A minibinder against a bacterial NUDIX hydrolase: substitutions at the interface

The binder covers a largely apolar face of its target, a bacterial NUDIX hydrolase, where exposed strands meet a few charged and polar residues at the rim. NUDIX enzymes typically hydrolyse nucleoside diphosphates linked to another group. The structures here are predicted, and the verdicts on binding are computed from those models, not measured at the bench.

Target sequence: MQPYQESLFPVSIKGIVQISDKILLLKNEREEWELPGGKLEKGETPEECLIREMYEETQIASSVQGIIDAWLYRIGAKEILIVTYLMKVEPASSQTIKVSHEHKEIGMFSLNEIAELNMPMGYKTSIGRAVGRVINPV

Starting binder, 65 residues: DDDDDDDDDGFFWLRVKVRVNPDGELDIKLSAESRDLFDRLLSHLQRQDPAAYEALIEAFAKRAQ

Predicted complex (target, then binder):
């Protein structure tokens, strides 16, 4: 019987917001695009984390609709578990999106544009799954 | 920016133990604090998107090699 291999992962909760066929993304300090969200803290639920992070980063009030996927993101010698949720913006027609000082830029991109962005493939895969569910619900 | 990480920083850490059983199935053990979150995640994925579930399980299986 083989011994267990033990791993320790931080968890980052990421949210997909779609407004008029476009996906909300943030540009980070490394000039890469990423989904809004952040690291899960002890004592909070993934939903609480994501609603808090979305507001902090974009001033959007939002709610969680459902989980999309999870994947291991490798950064050098570190691995982070990314858990991705589909979100709903409330109320979308009256909100003004504002970038926080933590990110350089906010962008709204179509799926075709996302394919060409400087962004980890894992995020692109998650977005494709989310868009597929919206268009072709299971 | 959530790509960096530190121990003892108030963040949640998923602790996972993984091995491959003789029959080829993945055996995953979680700490008590990790189990509630991860079991709900896996159960939800398996029901709603089996392909996403299999992709995650495969990623953990590669680490058990």
């Amino acid at each position: 019987m083989q011994p267990y291999q033990e791993s320790l992962f931080p968890v980052s909760i990421k949210g997909i917001v779609q407004i008029s066929d476009k996906i909300l993304l943030l540009k980070n300090e490394r000039e890469e695009w990423e989904l809004p969200g952040g690291k899960l803290e002890k004592g909070e639920t993934p939903e609480e984390c994501l609603i808090r992070e979305m507001y902090e980063e974009t001033q959007i009030a939002s709610s969680v609709q459902g989980i999309i996927d999870a994947w291991l993101y490798r950064i050098g010698a570190k691995e982070i578990l990314i858990v991705t949720y589909l979100m709903k913006v409330e109320p979308a027609s009256s909100q003004t999106i504002k970038v926080s000082h933590e990110h350089k830029e906010i962008g709204m991109f179509s799926l075709n544009e996302i394919a060409e962005l400087n962004m980890p493939m894992g995020y692109k895969t998650s977005i494709g799954r989310a868009v597929g569910r919206v268009i072709n619900p299971v | 920016d959530d790509d960096d990480d530190d121990d003892d920083d108030g963040f949640f850490w998923l602790r996972v133990k993984v091995r491959v059983n003789p029959d080829g199935e993945l055996d995953i053990k979680l700490s008590a604090e990790s189990r509630d979150l991860f079991d709900r995640l896996l159960s939800h994925l398996q029901r709603q998107d089996p392909a996403a579930y299999e992709a995650l399980i495969e990623a953990f299986a590669k680490r058990a090699q």

On the target, the strand from Gln5 to Val11 forms one side of the site, and Ile67 to Leu72, Leu81 and Val83 form the apolar middle. Tyr4, Lys39 to Lys42, Pro46, Glu79 and Arg129 lie around them. The binder's first strand (residues 13 to 19) pairs with target residues 5 to 9 through backbone hydrogen bonds, while its two helices place Leu37, Phe38, Leu41, Leu45, Leu56 and Phe60 over the apolar middle. Binder Arg63 reaches target Ser7 and Glu79. This starting design is the first incumbent.

1. Trial 1 combines Arg19→Trp and Ala59→Met. Arg19, at the end of the binder's first strand, packs on target Met1 and Tyr4 and hydrogen-bonds to Tyr4; Ala59, on the second helix, packs on Leu72. The pair comes out behind in the prediction, so the incumbent stays. Trp19 keeps only the packing on Tyr4, and binder Asp27 loses its contacts with that same tyrosine. Met59 still packs on Leu72. The loss of polar contacts around Tyr4 may contribute, but the two substitutions are not separated.

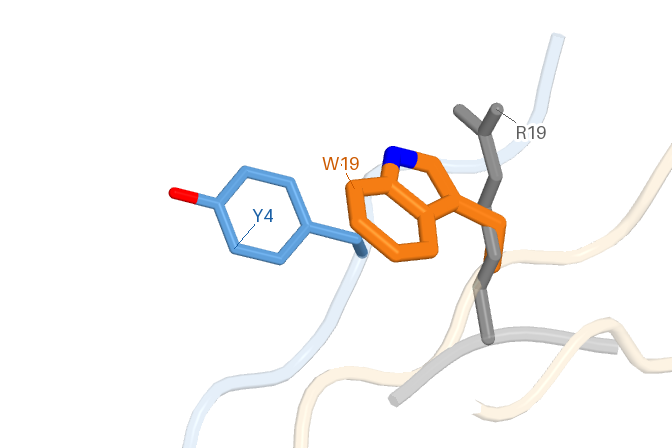
Arg19→Trp in close-up, with the old side chain gray, the new one orange and target Tyr4 blue; the old binder is laid onto the new pose. Here and below, any dashes link polar atoms that lie close in one sampled model; some don't hold up in repeat predictions, and the text doesn't count them.

2. Trial 2 makes one substitution, Leu56→Lys, on the second helix, where Leu56 packs on target Ala70. The model considers this version less likely to bind, and it is not carried forward. Lys56 finds no steady contact, and the whole pose shifts: binder Leu37 leaves Pro46 for Val11, Leu41 loses Ala70 and Leu45 loses Asp69. A charged side chain is probably a poor replacement for leucine against this apolar patch.

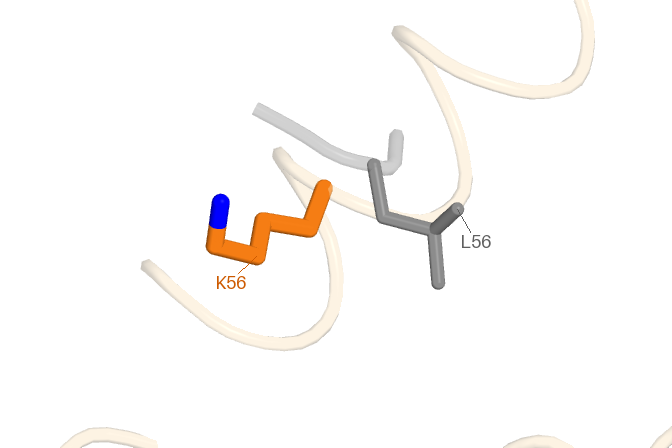
Leu56→Lys in close-up, with the old binder laid onto the new pose and no target residue close enough to be drawn.

3. Trial 3 brings Asp7→Lys and Leu14→Ile. Asp7, in the N-terminal loop, has no steady target contact; Leu14, on the first strand, packs on Phe9 and shares a backbone hydrogen bond with it. Together they are predicted to be harmless, with no real gain, and the incumbent stands. Ile14 keeps both contacts and also packs on target Val11 and Leu81, while Lys7 still touches nothing steadily. The likely reading is that another branched apolar side chain serves about as well at position 14.

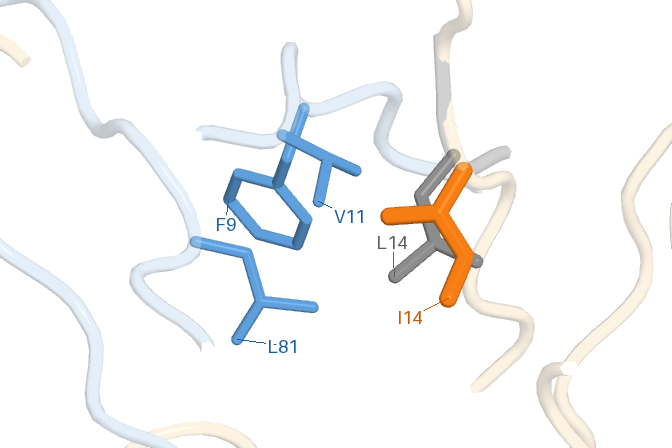
Leu14→Ile in close-up, with target Phe9, Val11 and Leu81.

4. Trial 4 pairs Leu37→Tyr with Ala55→Ser. Leu37, on the first helix, packs on target Pro46, and Ala55, on the second, has no steady contact. The computed binding hardly moves, and the incumbent is kept. Tyr37 still packs on Pro46 and Ser55 remains without a partner; elsewhere, binder Leu56 gains Trp71 while Leu14 loses its packing on Phe9. An aromatic ring can plausibly cover the proline as leucine does.

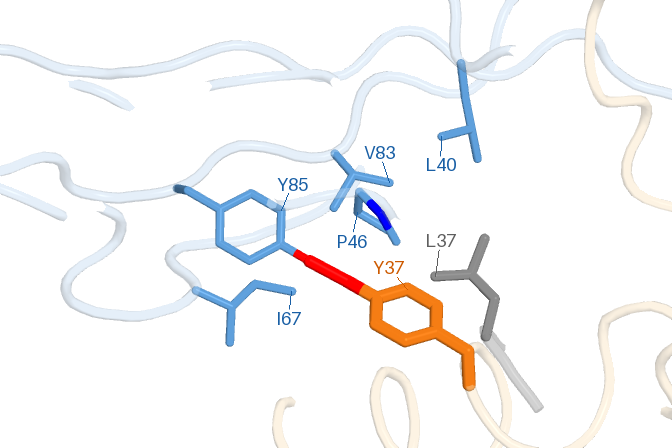
Leu37→Tyr in close-up, with target Leu40, Pro46, Ile67, Val83 and Tyr85.

5. Trial 5 changes two aromatic residues, Phe38→Val and Phe60→Glu. Phe38 packs on target Leu81 from the first helix, and Phe60 on Phe9 and Leu72 from the second. This pair is predicted to destabilize the complex severely, and it is dropped. The model no longer places the binder with any confidence, so there are no new contacts to interpret. A negative charge facing Phe9 and Leu72 is a likely contributor, though the smaller Val38 may share the blame.

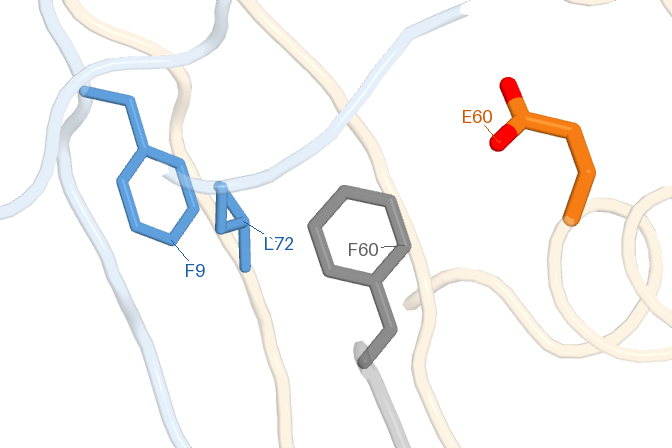
Phe60→Glu in close-up, with target Phe9 and Leu72; the variant is laid onto the earlier design's pose.

6. Trial 6 joins Val16→Leu and Ala59→Ser. Val16, mid-strand, shares a backbone hydrogen bond with target Ser7 and packs on Phe9; Ala59 packs on Leu72. The pair comes out ahead in the prediction and becomes the new incumbent. Leu16 keeps both of its predecessor's contacts, whereas Ser59 only grazes Leu72. Binder Gln48 now packs on Ile67, and Leu41 gives up Ala70. The larger Leu16 may cover Phe9 more fully, but the contacts explain little and the gain belongs to the pair.

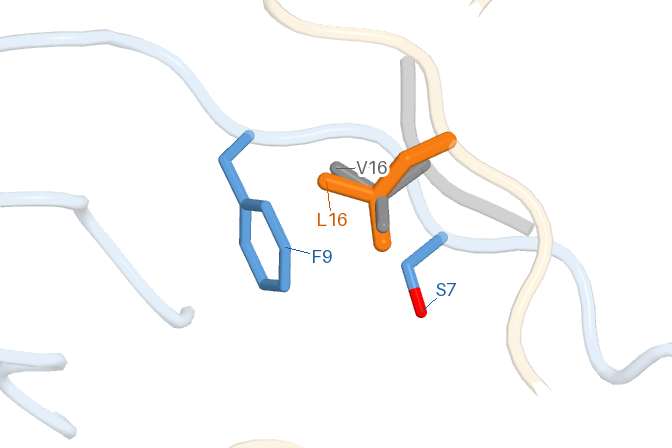
Val16→Leu in close-up, with target Ser7 and Phe9.

7. Trial 7 tests Leu41→Tyr on the first helix, where Leu41 packs on target Val83. The substitution is predicted to be neither helpful nor harmful, and the incumbent remains. Tyr41 turns to Thr45 and Pro46, while binder Leu42 picks up Val83 and Leu37 adds Val11. Against that, Gln48 swaps Ile67 for Arg133, and Arg63 loses its packing on Glu79. Gains and losses seem to offset each other.

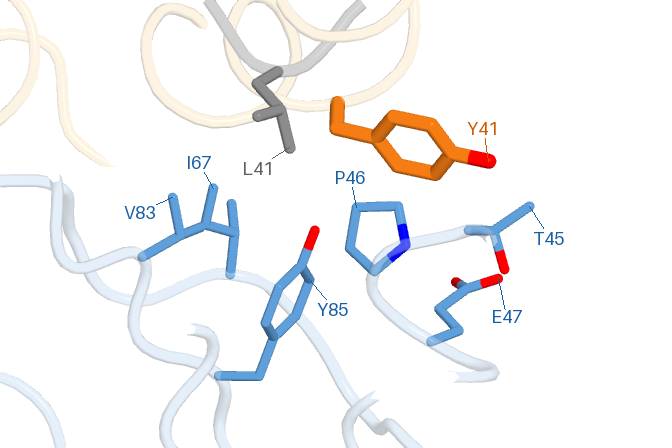
Leu41→Tyr in close-up, with target Thr45, Pro46, Glu47, Ile67, Val83 and Tyr85.

8. Trial 8 is Asp49→Asn, in the loop between the two helices. Asp49 makes only slight contact with target Ile68 and Arg129. By the model, the new version is more likely to bind, and it takes over as incumbent. The side chain of Asn49 hydrogen-bonds to the backbone of Ile68, and Leu16 also comes to pack on Ser7. A neutral amide probably suits this backbone contact better than a charged carboxylate, even with Arg129 nearby.

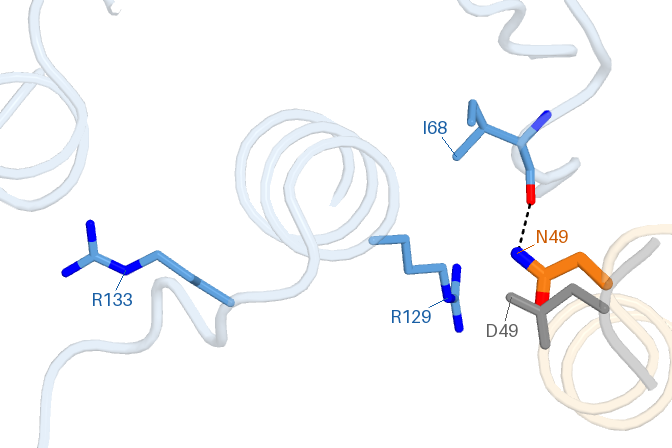
Asp49→Asn in close-up, with target Ile68, Arg129 and Arg133.

9. Trial 9 replaces the arginine near the end of the second helix, Arg63→Val. Arg63 hydrogen-bonds to target Ser7, packs on Phe9 and Glu79, and forms a salt bridge with Glu79. Its replacement is predicted to be harmful, and the incumbent holds. Val63 makes only slight contact with Ser7, Leu72 and Glu79, and binder Arg19 loses its hydrogen bond to Tyr4. A short apolar side chain cannot supply the polar contacts that arginine made, which is the likeliest cause.

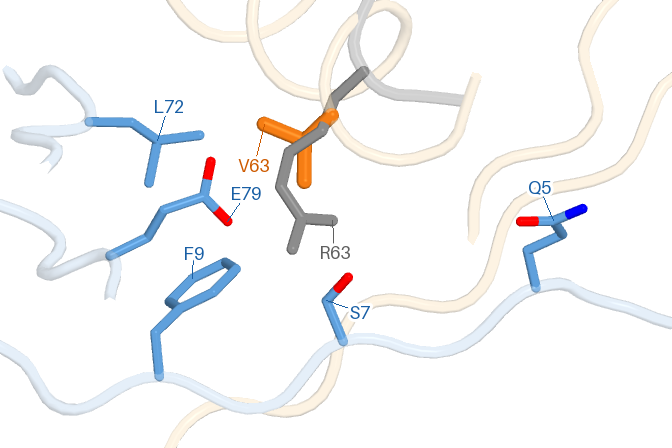
Arg63→Val in close-up, with target Gln5, Ser7, Phe9, Leu72 and Glu79.

10. Trial 10 returns to position 63 with Arg63→Tyr, together with Phe12→Val. Phe12, in the loop before the first strand, packs on target Val11 and Leu40 and pairs with Leu40 through the backbone; Arg63 has the contacts just described. The result is level with the incumbent, which stays. Val12 keeps the backbone pairing and packs on Leu40 and Lys42, while Tyr63 packs on Phe9, Leu72 and Glu79 and hydrogen-bonds to Glu79. Tyrosine, both aromatic and polar, may partly stand in for arginine here.

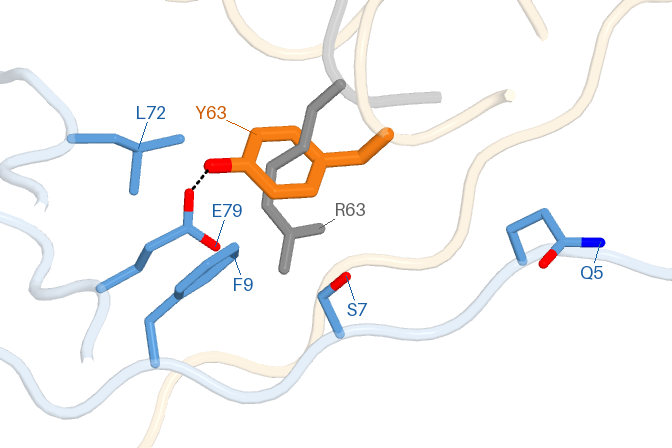
Arg63→Tyr in close-up, with target Gln5, Ser7, Phe9, Leu72 and Glu79.

11. Trial 11 introduces Gly10→Lys in the N-terminal loop, where Gly10 shares backbone hydrogen bonding with target Lys42. The model sees no meaningful change, and the incumbent is retained. The backbone pairing survives, but the new side chain finds no steady partner; Leu16 loses its packing on Ser7. Since glycine's contact came from the backbone alone, it is unsurprising that a side chain is tolerated.

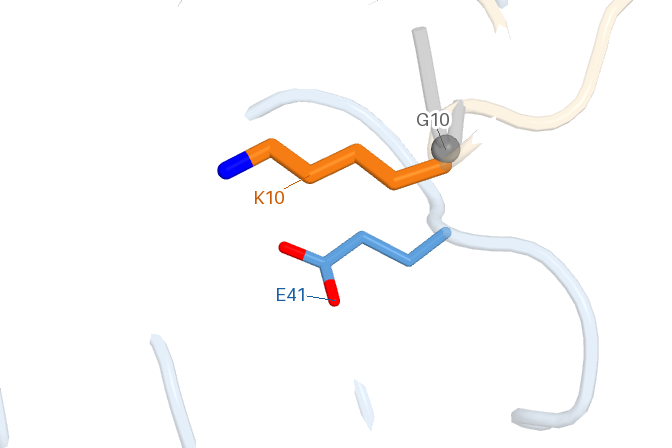
Gly10→Lys in close-up, with target Glu41.

12. Trial 12 is Ala52→Arg, early in the second helix, where Ala52 packs on target Asp69 and Arg129. It is predicted to destabilize the complex, and it goes no further. Arg52 does form a salt bridge with Asp69 and packs on Trp71 and Thr125. Meanwhile, binder Lys17 loses its salt bridge with Glu6, and Leu37 loses Pro46. The bulk of arginine where alanine fitted closely may cost more than the new charge pairing returns.

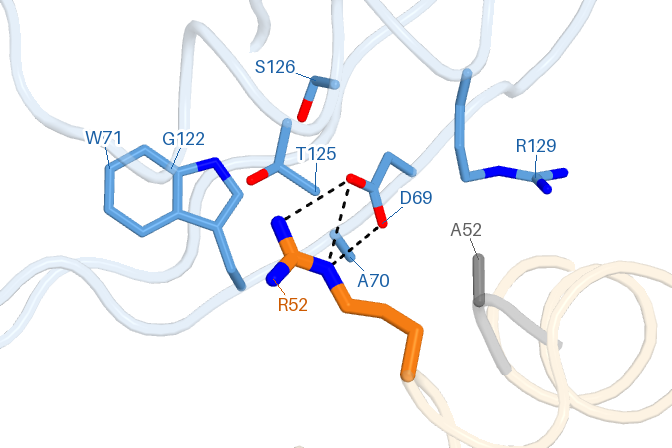
Ala52→Arg in close-up, with target Asp69, Ala70, Trp71, Gly122, Thr125, Ser126 and Arg129.

13. Trial 13 combines Leu37→Lys with Ser59→Arg. Leu37 packs on target Leu40 and Pro46, and Ser59 only grazes Leu72. The pair is less likely to bind, by the model, so the incumbent survives. Lys37 exchanges its apolar packing for a hydrogen bond to the backbone of Glu44. Arg59 packs on Leu72 and forms a salt bridge with Glu79, but sits close to the like charge of Arg74. Lost apolar contact at position 37 is a plausible cause, though neither substitution is isolated.

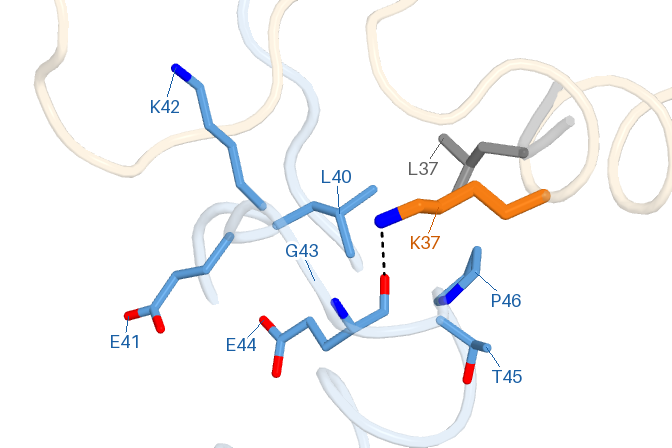
Leu37→Lys in close-up, with target Leu40, Glu41, Lys42, Gly43, Glu44, Thr45 and Pro46.

14. Trial 14 makes Val18→Leu and His44→Asp. Val18, on the first strand, pairs with target Gln5 through the backbone; His44, on the first helix, lies at the margin of contact with Ile67. Together they are predicted to be helpful, and this version becomes the incumbent. Leu18 keeps the pairing, Asp44 still makes only slight contact with Ile67, and neighbouring Arg19 now packs on Gln2. These small changes do not really explain the gain, nor show which substitution brings it.

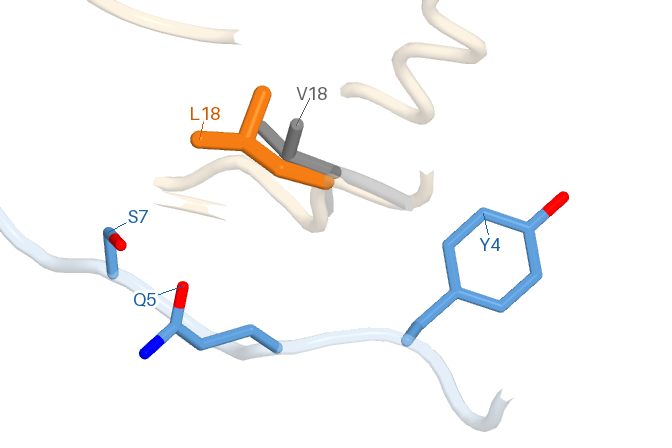
Val18→Leu in close-up, with target Tyr4, Gln5 and Ser7.

15. Trial 15 revisits the first strand with Leu14→Phe. Leu14 packs on target Phe9 and shares a backbone hydrogen bond with it. The variant comes out behind in the prediction, leaving the incumbent in place. Phe14 keeps those contacts and adds Val11 and Leu81, yet binder Leu37 loses Leu40 and Phe60 loses Phe9. The larger ring may crowd out neighbours that were already well placed.

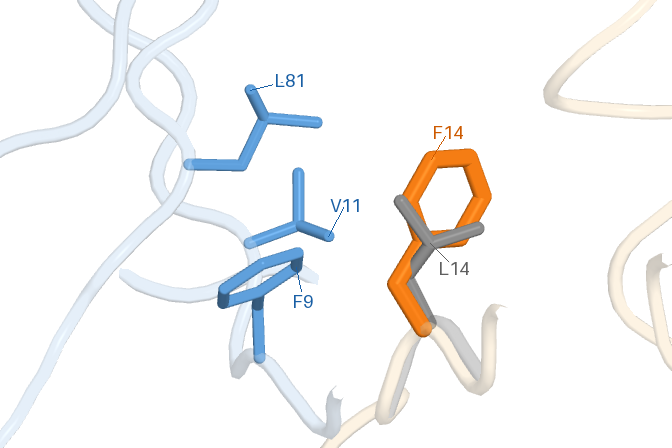
Leu14→Phe in close-up, with target Phe9, Val11 and Leu81.

16. Trial 16 repeats Gly10→Lys, now on the current incumbent; Gly10 again pairs with target Lys42 through the backbone. Once more the substitution is predicted to be harmless but no improvement, and it is not adopted. This time Lys10 packs on Glu41 and forms a salt bridge with it, and the backbone pairing persists. The added charge pairing appears to be worth little at this position.

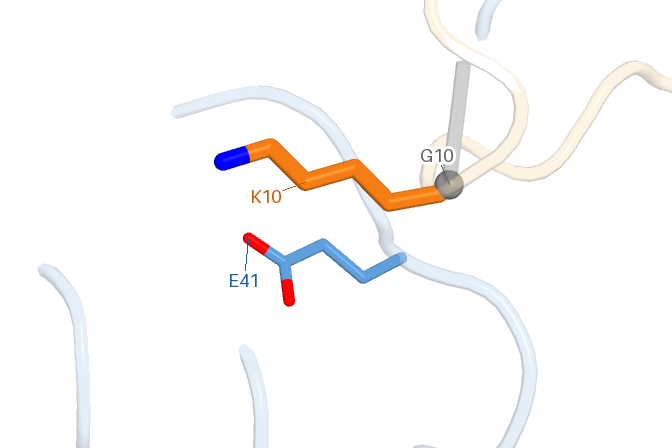
Gly10→Lys in close-up on the later design, with target Glu41.

17. Trial 17 takes Phe11→Tyr and Trp13→Val together. Phe11, in the loop, packs on target Lys39 and Glu41; Trp13, opening the first strand, packs on Leu8, Phe9 and Pro10. The predicted binding is essentially unchanged, and the incumbent stays. Tyr11 repeats the contacts of Phe11, while Val13 keeps only Leu8. The broad surface of Trp13 therefore seems less important than its contacts suggest, unless Tyr11 is compensating.

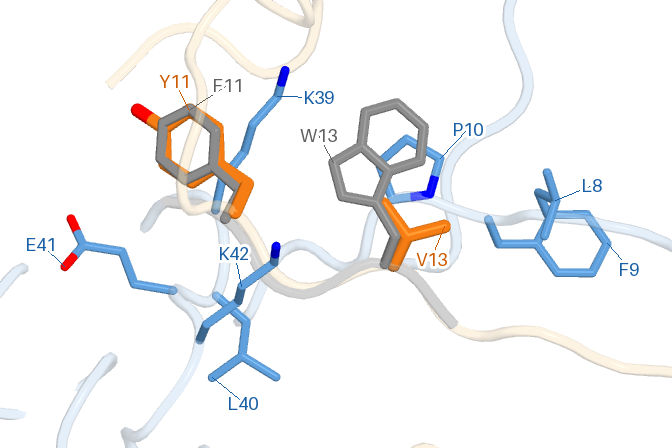
Phe11→Tyr and Trp13→Val in close-up, with target Leu8, Phe9, Pro10, Lys39, Leu40, Glu41 and Lys42.

18. Trial 18 comes back to the second helix with Leu56→Tyr; Leu56 packs on target Ala70. The substitution is predicted to be strongly harmful, and it is rejected. Tyr56 still packs on Ala70 and adds Leu81, but binder Leu37 trades Leu40 for Val11, and Arg19 loses both Gln2 and its hydrogen bond to Tyr4. A bulkier, more polar side chain probably fits poorly in the space leucine fills.

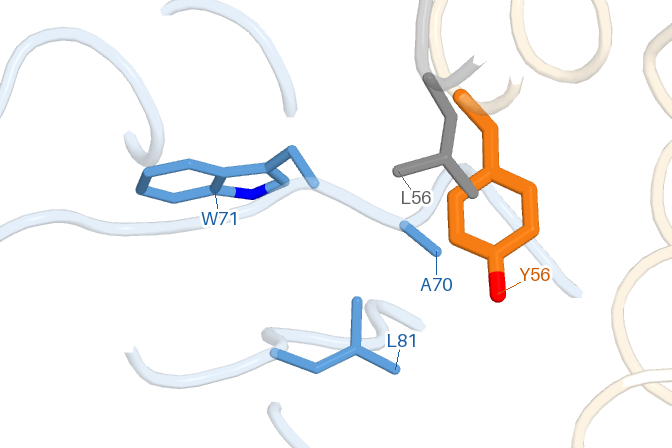
Leu56→Tyr in close-up, with target Ala70, Trp71 and Leu81.

The overall best is the design from trial 14, which carries Val16→Leu, Val18→Leu, His44→Asp, Asp49→Asn and Ala59→Ser. It is predicted to be far more likely to bind than the starting design, and its modelled interface is confident.

Final binder: DDDDDDDDDGFFWLRLKLRVNPDGELDIKLSAESRDLFDRLLSDLQRQNPAAYEALIESFAKRAQ

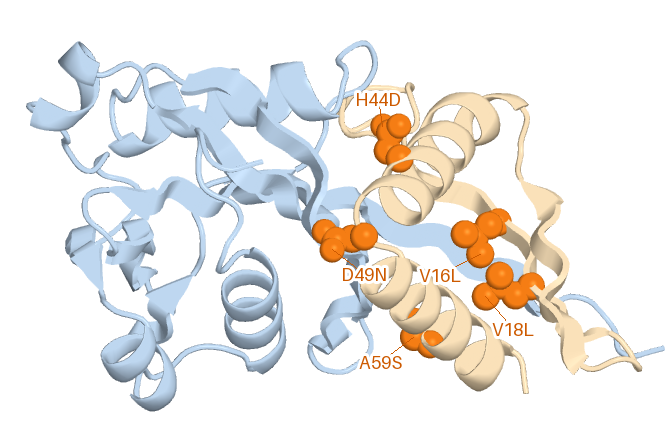
The whole final complex, with the target pale blue, the binder pale orange and the side chains that differ from the start shown as orange spheres.

What this target wants from a binder, as far as the predictions show, is an apolar core held in register by a paired strand, with polar contacts at chosen points. The strand supplies the backbone pairing with target residues 5 to 9. Leucine at 16 and 18 is favored, though each arrived with a partner substitution. Position 14 accepts leucine and probably isoleucine, but not phenylalanine.

On the helices, position 56 is the most clearly defined: it needs leucine, since both lysine and tyrosine are predicted to weaken binding. Position 37 favors an apolar or aromatic side chain over lysine, and Phe38 and Phe60 look worth keeping, though the evidence in both cases comes from paired substitutions. Position 52 should stay small, and 59 probably should too.

Among the polar positions, asparagine at 49 suits the exposed backbone of Ile68. Arginine at 63 serves Ser7 and Glu79; tyrosine may substitute, but valine does not. Arg19 is best left facing Tyr4. Positions 10 and 41 are more forgiving. Above all, the predictions advise against putting charge or extra bulk into the apolar middle, and against assuming that a new contact, even a salt bridge, repays the ones it displaces.